# Substitutions in a nanobody against an archaeal exosome protein

The target is an exosome protein from a Nitrososphaerales archaeon.

Target sequence: MNFSSIEITWLVHATENGDRIVKNLVELFLLSKDSIESYDLKGHFGNPILFHRARLTGDEADKFVYSLFSSLSDTNKKVLNLELSKYLDEHGALYIRIDKQSLCEGKVGMSEVDTIRIRLKPRSGLKPHKKLEYYRRLLS

Starting nanobody, numbered sequentially along the chain: QVQLQESGGGLVQAGGSLRLSCAASGNISGIYNMGWYRQAPGKEREFVAGIIRGAKFYADSVKGRFTISRDNAKNTVYLQMNSLKPEDTAVYYCAAKKQGLVGYYWGQGTQVTVSS

Structure prediction before any mutation:
Amino acid sequence: MNFSSIEITWLVHATENGDRIVKNLVELFLLSKDSIESYDLKGHFGNPILFHRARLTGDEADKFVYSLFSSLSDTNKKVLNLELSKYLDEHGALYIRIDKQSLCEGKVGMSEVDTIRIRLKPRSGLKPHKKLEYYRRLLS
Amino acid sequence: QVQLQESGGGLVQAGGSLRLSCAASGNISGIYNMGWYRQAPGKEREFVAGIIRGAKFYADSVKGRFTISRDNAKNTVYLQMNSLKPEDTAVYYCAAKKQGLVGYYWGQGTQVTVSS
Repeated sequence: MNFSSIEITWLVHATENGDRIVKNLVELFLLSKDSIESYDLKGHFGNPILFHRARLTGDEADKFVYSLFSSLSDTNKKVLNLELSKYLDEHGALYIRIDKQSLCEGKVGMSEVDTIRIRLKPRSGLKPHKKLEYYRRLLS
Repeated sequence: QVQLQESGGGLVQAGGSLRLSCAASGNISGIYNMGWYRQAPGKEREFVAGIIRGAKFYADSVKGRFTISRDNAKNTVYLQMNSLKPEDTAVYYCAAKKQGLVGYYWGQGTQVTVSS
């Protein structure tokens, strides 16, 4: 596999059903609930905000990548493919954002606000064109 | 909307083999993940093997003994189970996922019993 790690992060605001988000992430991406780290952040006026993070490597990362790219709609994959450079950072890591509300409803969609943020970090030593070739293969 | 029909379960002595089949029918467009889970009495359902767009994944407990394959033309997934052990005794469920949705479609299950 061409990724050294996958990082998945999201916020849970006081009015949201955080357990439903976790349940659907576990089912969709075959995550271990025990791999999810949680941090209590103080929001505006001291309201609780939870920050969650899961980090995947090895076989878990492989399953996640196949599940993620296979679960995306053809439309979402076309947008990612056509505008791929906009979803990459300076090191060639790929960022995908899954809509939290859709996920709570049992659906998979992309959005830019209030998301499950997924960072796919390529293994060190891959040339830039090999990273792009691999991303486009996953998107096909 | 998706129906999954398992077959091939039964009773076998330890060290023996069985081959399970699961045929998908109905509205099968967009199925990308097909595989097998199992549930022994008093235990939670656990992953056994799966195919996600051609990539094969196995639980550690079955690696080297079980082989998953898929016939895309028939929308059928197979589980070849070799070197069976009594701890493989369980109801085996076929499972599938569709593009754009979180949940699984499940078959009715087929009993596999491995006697010592």

Every structure here, and every verdict on whether a change helps, harms or maintains binding, comes from computation rather than measurement.

1. Q99R, compared with the starting design, is predicted to reduce affinity for the target. The binder's Q99, in CDR3, lies against target L72 and S73 and hydrogen bonds to the L72 backbone and to D74. With arginine, the complex cannot be placed reliably, so we have no new contacts to inspect. Perhaps the longer, charged side chain cannot reproduce the fit of glutamine's amide.

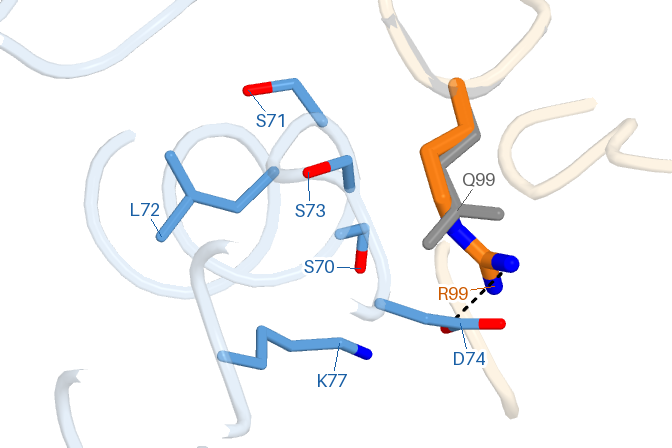
Q99R beside target residues S70 to D74 and K77, with the old side chain gray, the new one orange and the target's residues blue. The close-ups each come from a single predicted structure, whose polar contacts are dashed; the description keeps to bonds found in a majority of the models.

2. Engineered into the starting design, K97L is expected to loosen binding. The binder's K97, also in CDR3, hydrogen bonds to the backbone of target E27. Leucine's side chain has no way to donate that bond, which may be the trouble, although this mutant too lacks a trustworthy binding geometry.

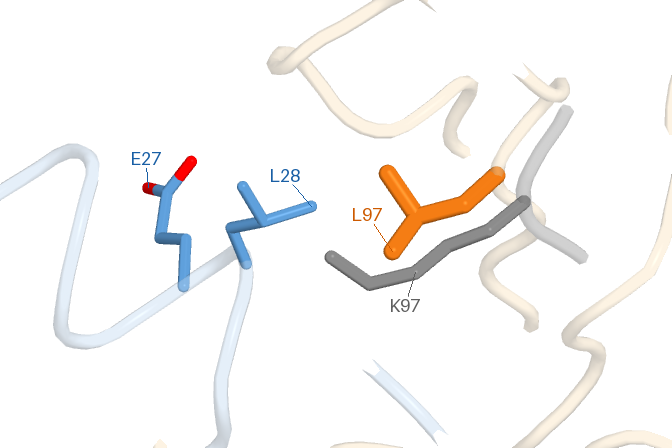
K97L with target E27 and L28.

3. Once G100E is made in CDR3, the modelled interaction with the target is strengthened. The binder's G100 forms backbone-to-backbone hydrogen bonds with target S71 and V108. Glutamate keeps them and adds contact with target S73. No salt bridge appears, so the gain plausibly comes from covering more surface, or from making the loop less flexible than it is with glycine. We carry G100E forward.

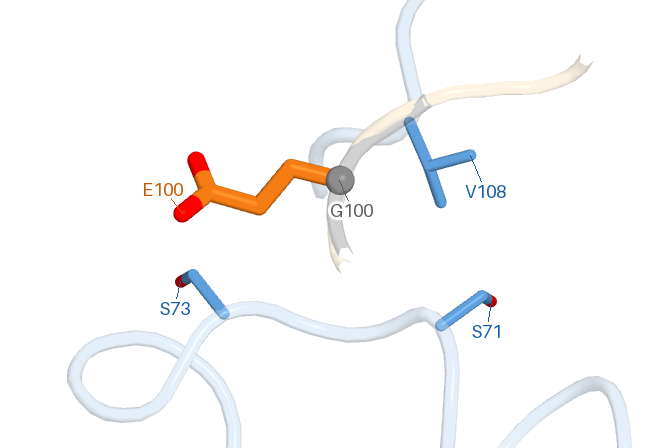
G100E with target S71, S73 and V108.

4. All told, K97L, now tested alongside E100, is predicted to bind the target more weakly than the best design so far. This time we can see the contacts. The binder's lysine hydrogen bonds to the backbone of target E27, whereas leucine only grazes E27 and L28. It apparently gives up a polar contact without gaining useful hydrophobic packing in return.

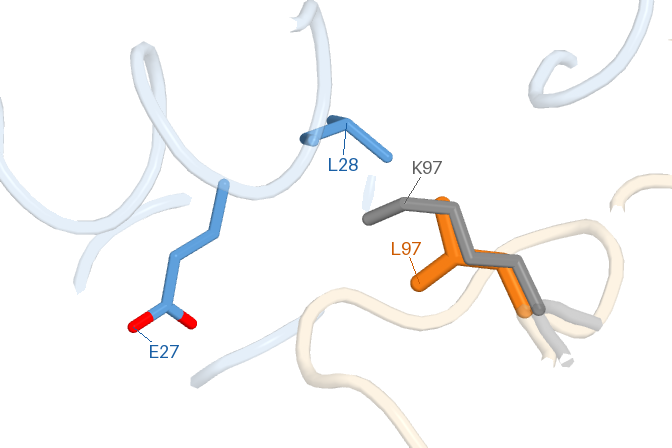
K97L with target E27 and L28.

5. For Y32A, in CDR1, the model expects binding to rise. The binder's tyrosine rests against target S70 and S71, while alanine reaches only S70. Elsewhere, binder N33 gains a hydrogen bond to target S70, framework residue F47 meets target L30, and binder R53 meets target Y66. Binder K97 loses its bond to the target E27 backbone, and Q99 loses contact with target S73. Removing the bulky ring seems to let the rest of the nanobody settle more favorably. We keep Y32A along with G100E.

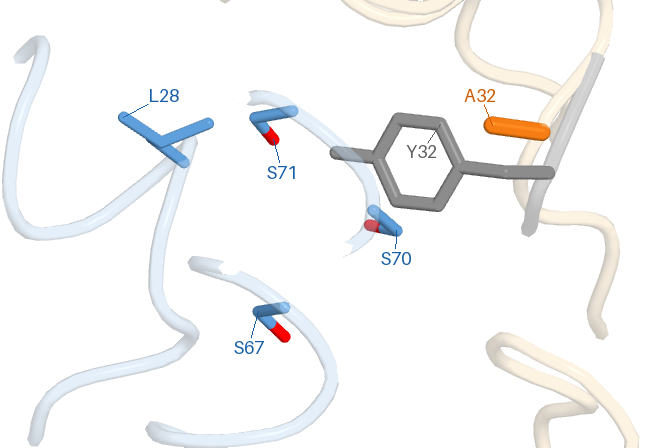
Y32A with target L28, S67, S70 and S71.

6. The Q99R mutant, made on this updated background, probably binds less strongly, the model suggests. Here the binder's glutamine touches target S71 and hydrogen bonds to the L72 backbone and to D74. Arginine touches S71 and L72 and forms a salt bridge with D74, but it loses the backbone bond and brings its positive charge close to target K77. Those costs appear to outweigh the salt bridge, so it pays to look at the neighbors of any charge we pair with.

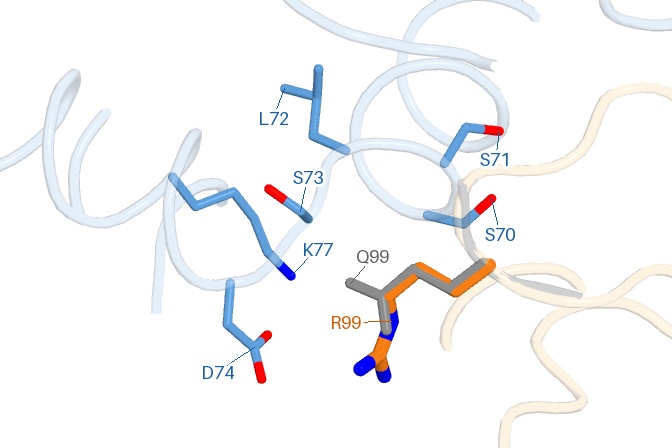
Q99R with target S70 to D74 and K77.

7. F57Y, compared with the best design so far, is predicted to reduce affinity sharply. The binder's F57, in CDR2, nestles against target D62, K63 and Y66. With tyrosine the nanobody shifts, and the ring lies against target Y66 and L138. Binder N33 gains contacts with target Y66 and S70, while F47 leaves target L30 and R53 leaves target Y66 and F69. The substitution adds only a hydroxyl, which suggests that the original site has little tolerance for extra size or polarity.

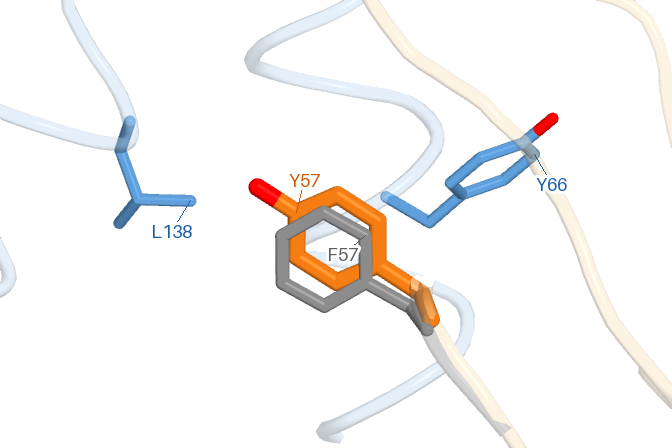
F57Y with target Y66 and L138, the old binder overlaid on the new pose.

8. Engineered into the best design so far, A55W loosens predicted binding. The binder's A55, in CDR2, sits against target Y66, but tryptophan lies against target Y134 and R137 instead. Again binder N33 gains contacts with target Y66 and S70, while F47 and R53 give up the same packing as in the previous mutant. The large ring probably cannot fit where alanine sits, and its new partners do not seem to compensate.

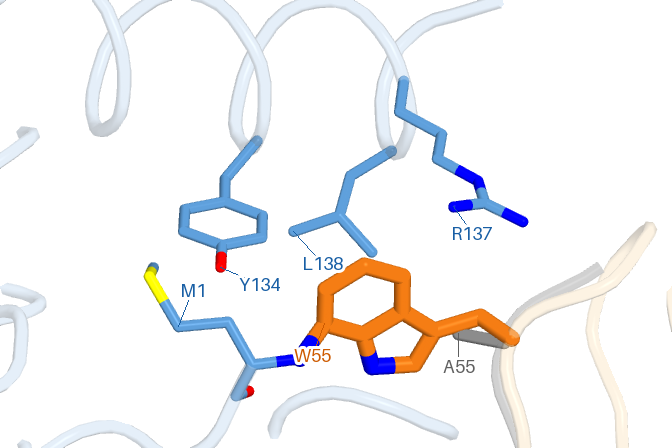
A55W with target M1, Y134, R137 and L138, the old binder overlaid on the new pose.

9. Once F57L is made, the computed interaction is severely undermined. Where the binder's phenylalanine meets target D62, K63 and Y66, leucine meets D62 and V65, and the nanobody moves. Binder N33 and the G35 backbone find new contacts around target Y66, but F47 parts from target L30, and R53 from target Y66 and F69. Hydrophobicity alone appears insufficient here, and the flat shape of the ring likely matters too.

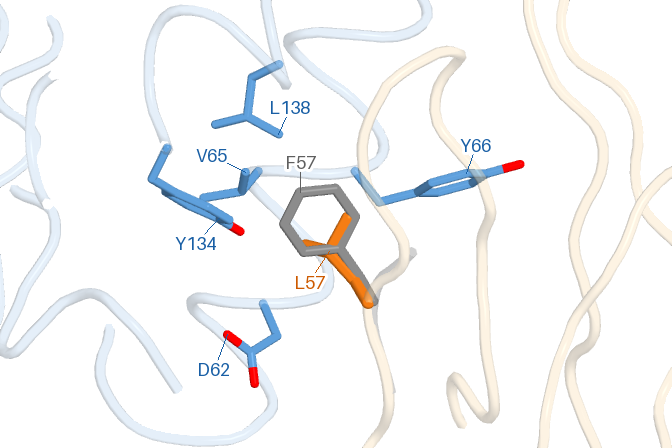
F57L with target D62, V65, Y66, Y134 and L138, the old binder overlaid on the new pose.

10. All told, the F57E mutant is expected to bind far more weakly. The binder loses the ring that lies against target D62, K63 and Y66, and no dependable arrangement of the complex emerges. We might imagine glutamate pairing with target K63, but acidic D62 is adjacent, and a carboxylate is presumably a poor replacement for a broad nonpolar surface.

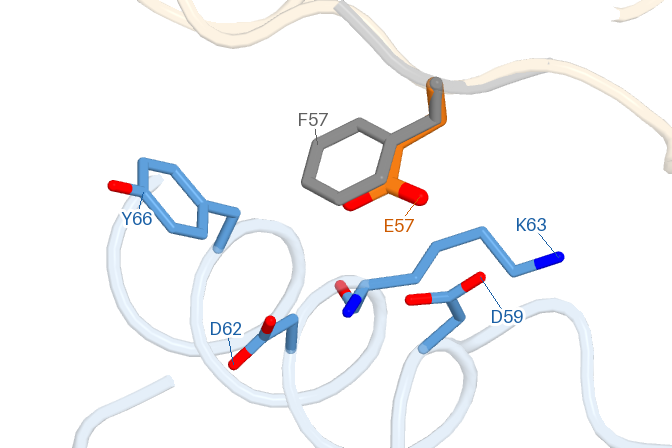
F57E with target D59, D62, K63 and Y66, the mutant overlaid on the earlier design's pose.

11. For A55V, the model expects binding to hold roughly steady. The binder's valine touches target Y66 just as alanine does. Set beside the tryptophan mutant, this suggests room for a small hydrophobic side chain, with no evident reward for the extra methyl groups. We stay with alanine.

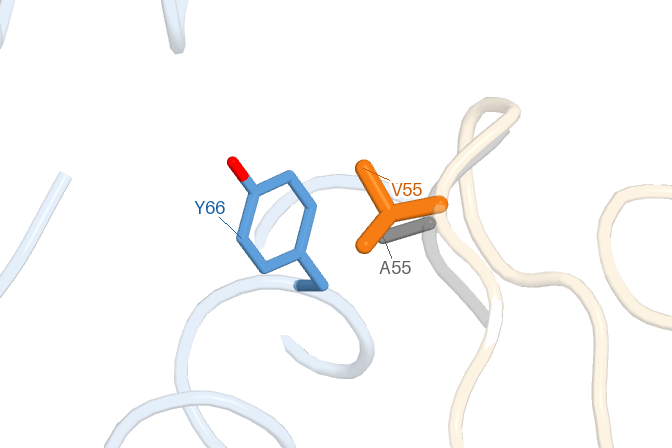
A55V with target Y66.

12. The Q99S mutant probably binds much less strongly, according to the model. The binder's glutamine reaches the target L72 backbone and D74, while serine makes neither hydrogen bond and only brushes S70 and S71. Binder R53 gains a bond to the target F69 backbone, but K97 loses contact with target L28, and Y104 its packing against target E27. With serine seemingly too short and arginine long and charged, the position appears to need glutamine's particular reach and neutral amide.

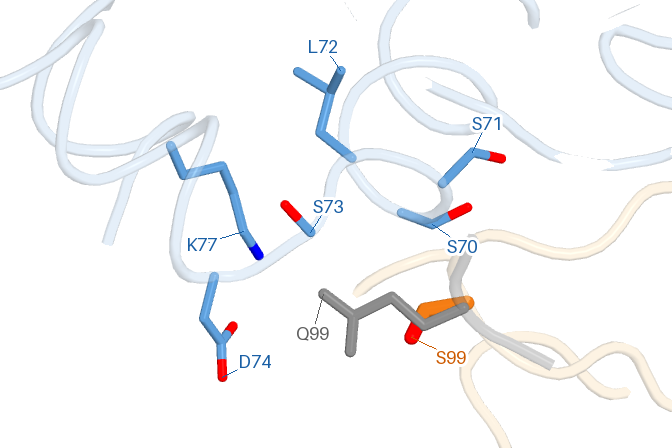
Q99S with target S70 to D74 and K77.

13. A32S, compared with the best design so far, is predicted to leave affinity about the same. The binder's serine touches target S70 as alanine does, and its hydroxyl adds no hydrogen bond to the target. That fits the idea that small size is what helps at this CDR1 position. Alanine remains.

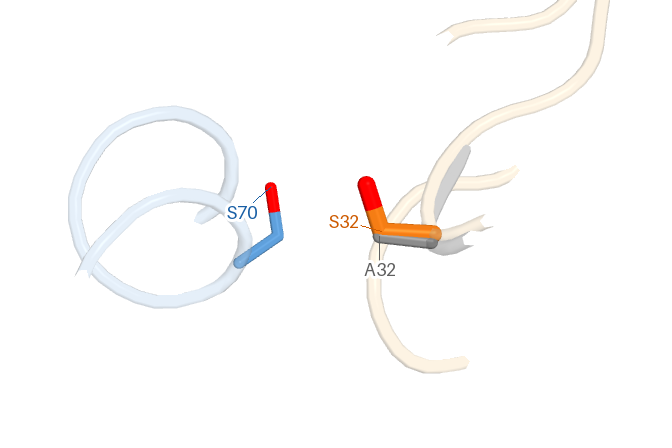
A32S with target S70.

14. Engineered into the best design so far, F57D is expected to loosen binding greatly. As with glutamate, the model cannot settle on how the partners meet. Aspartate is short and negative, so it is unlikely to replace the binder ring's contacts with target D62, K63 and Y66, and it may be repelled by D62.

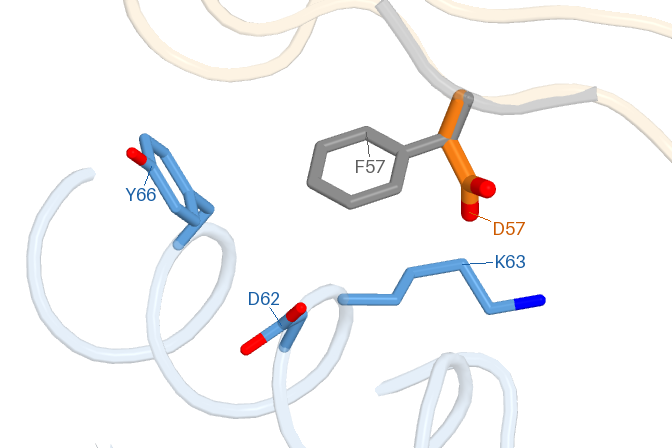
F57D with target D62, K63 and Y66, the mutant overlaid on the earlier design's pose.

15. Once Y104R is made in CDR3, the predicted interaction is strengthened. The binder's tyrosine leans on target E27 and hydrogen bonds to it through its own backbone. Arginine keeps that bond and trades the ring contact for a hydrogen bond to the E27 backbone. A positive charge may also suit this acidic neighbor, but no salt bridge is modelled, so the added hydrogen bond is the more direct explanation. We carry Y104R forward with G100E and Y32A.

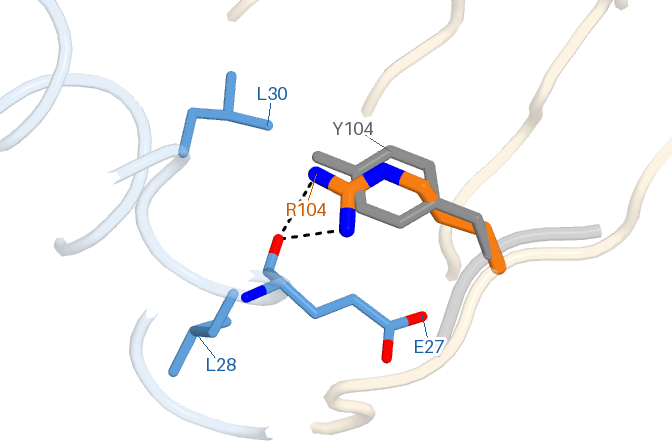
Y104R with target E27, L28 and L30.

16. All told, the F57H mutant is predicted to bind far more weakly than the best design so far. Histidine offers the binder a flat aromatic ring, but one smaller and more polar than phenylalanine's, and the model gives no reliable placement. As with the other replacements here, we infer that the surface formed by target D62, K63 and Y66 is selective for both shape and nonpolar character.

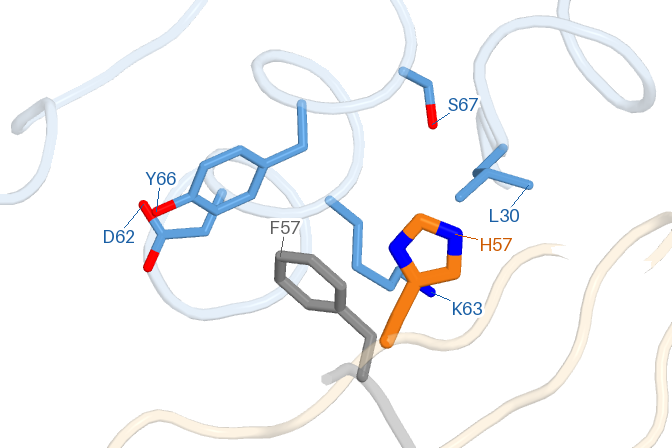
F57H with target L30, D62, K63, Y66 and S67.

17. For K98R, the model expects binding to stay about where it is. Although this binder position lies in CDR3, between residues that touch the target, neither lysine nor arginine makes a consistent contact. The substitution preserves the charge and seems to give the interface nothing new, so we retain lysine.

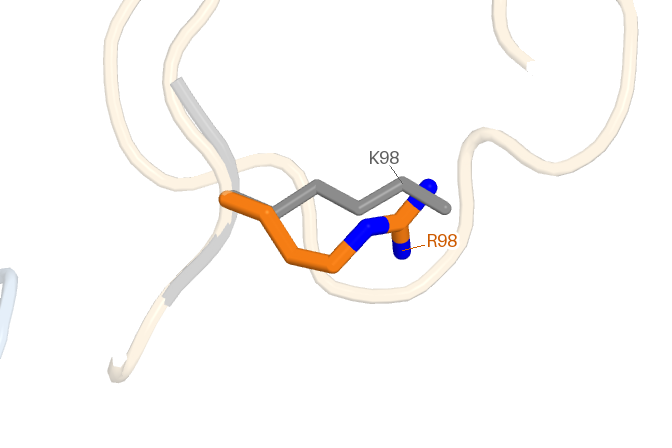
K98R, with no target residue near enough to be drawn.

18. The I52L mutant probably binds about as strongly, by the model's estimate. The binder's isoleucine, in CDR2, touches target Y66, and leucine extends to F69 and S70 as well. Binder N33 gains packing against target Y66 and S70, and the M34 backbone bonds to Y66. Meanwhile binder F47 leaves target L30, and R53 leaves target Y66 and F69. These changes may simply balance. The same losses accompany F57Y, F57L and A55W, so on their own they cannot explain those results. We keep isoleucine.

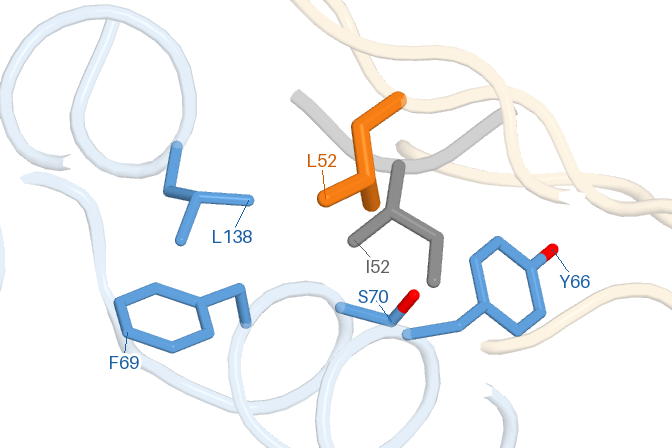
I52L with target Y66, F69, S70 and L138, the old binder overlaid on the new pose.

The best design overall combines Y32A, G100E and Y104R. It is predicted to bind far better than the starting nanobody, and its interface is modelled with confidence.

Final sequence: QVQLQESGGGLVQAGGSLRLSCAASGNISGIANMGWYRQAPGKEREFVAGIIRGAKFYADSVKGRFTISRDNAKNTVYLQMNSLKPEDTAVYYCAAKKQELVGRYWGQGTQVTVSS

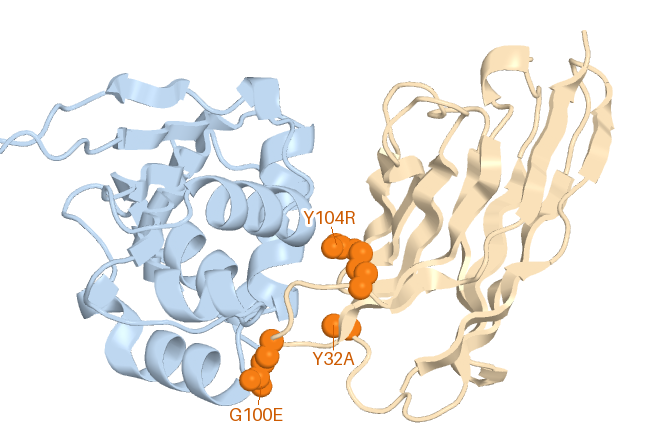
The whole final complex, with the target pale blue, the binder pale orange and the side chains that differ from the start shown as orange spheres.

So what does this target want from a binder? Around the target helix bearing D62, K63 and Y66, the predictions favor phenylalanine at binder position 57, where every alternative tried fares much worse. Beside it, target Y66 accepts isoleucine or leucine at binder position 52 and alanine or valine at 55. A small residue at 32, alanine or serine, is favored, apparently because it lets binder N33 and R53 engage the same helix. The framework contributes too, with binder Y37 and F47 against target L30 and binder K63 paired with target D59, though these positions are untested.

In CDR3, the predictions favor hydrogen bonds, many of them to the target's backbone. They call for glutamine at 99 to reach target L72 and D74, glutamate over glycine at 100 to add contact with target S73, and arginine over tyrosine at 104 to bond with target E27. Lysine is preferred to leucine at 97, and in the final model it touches target L28 and bonds to S71. Binder V102, also untested, lies against target N24, E27, L28 and G106.

The predictions argue against bulky rings at binder positions 32 and 55, any of the tested changes in shape or polarity at 57, and a side chain at 99 that either falls short of target D74 or brings positive charge near target K77.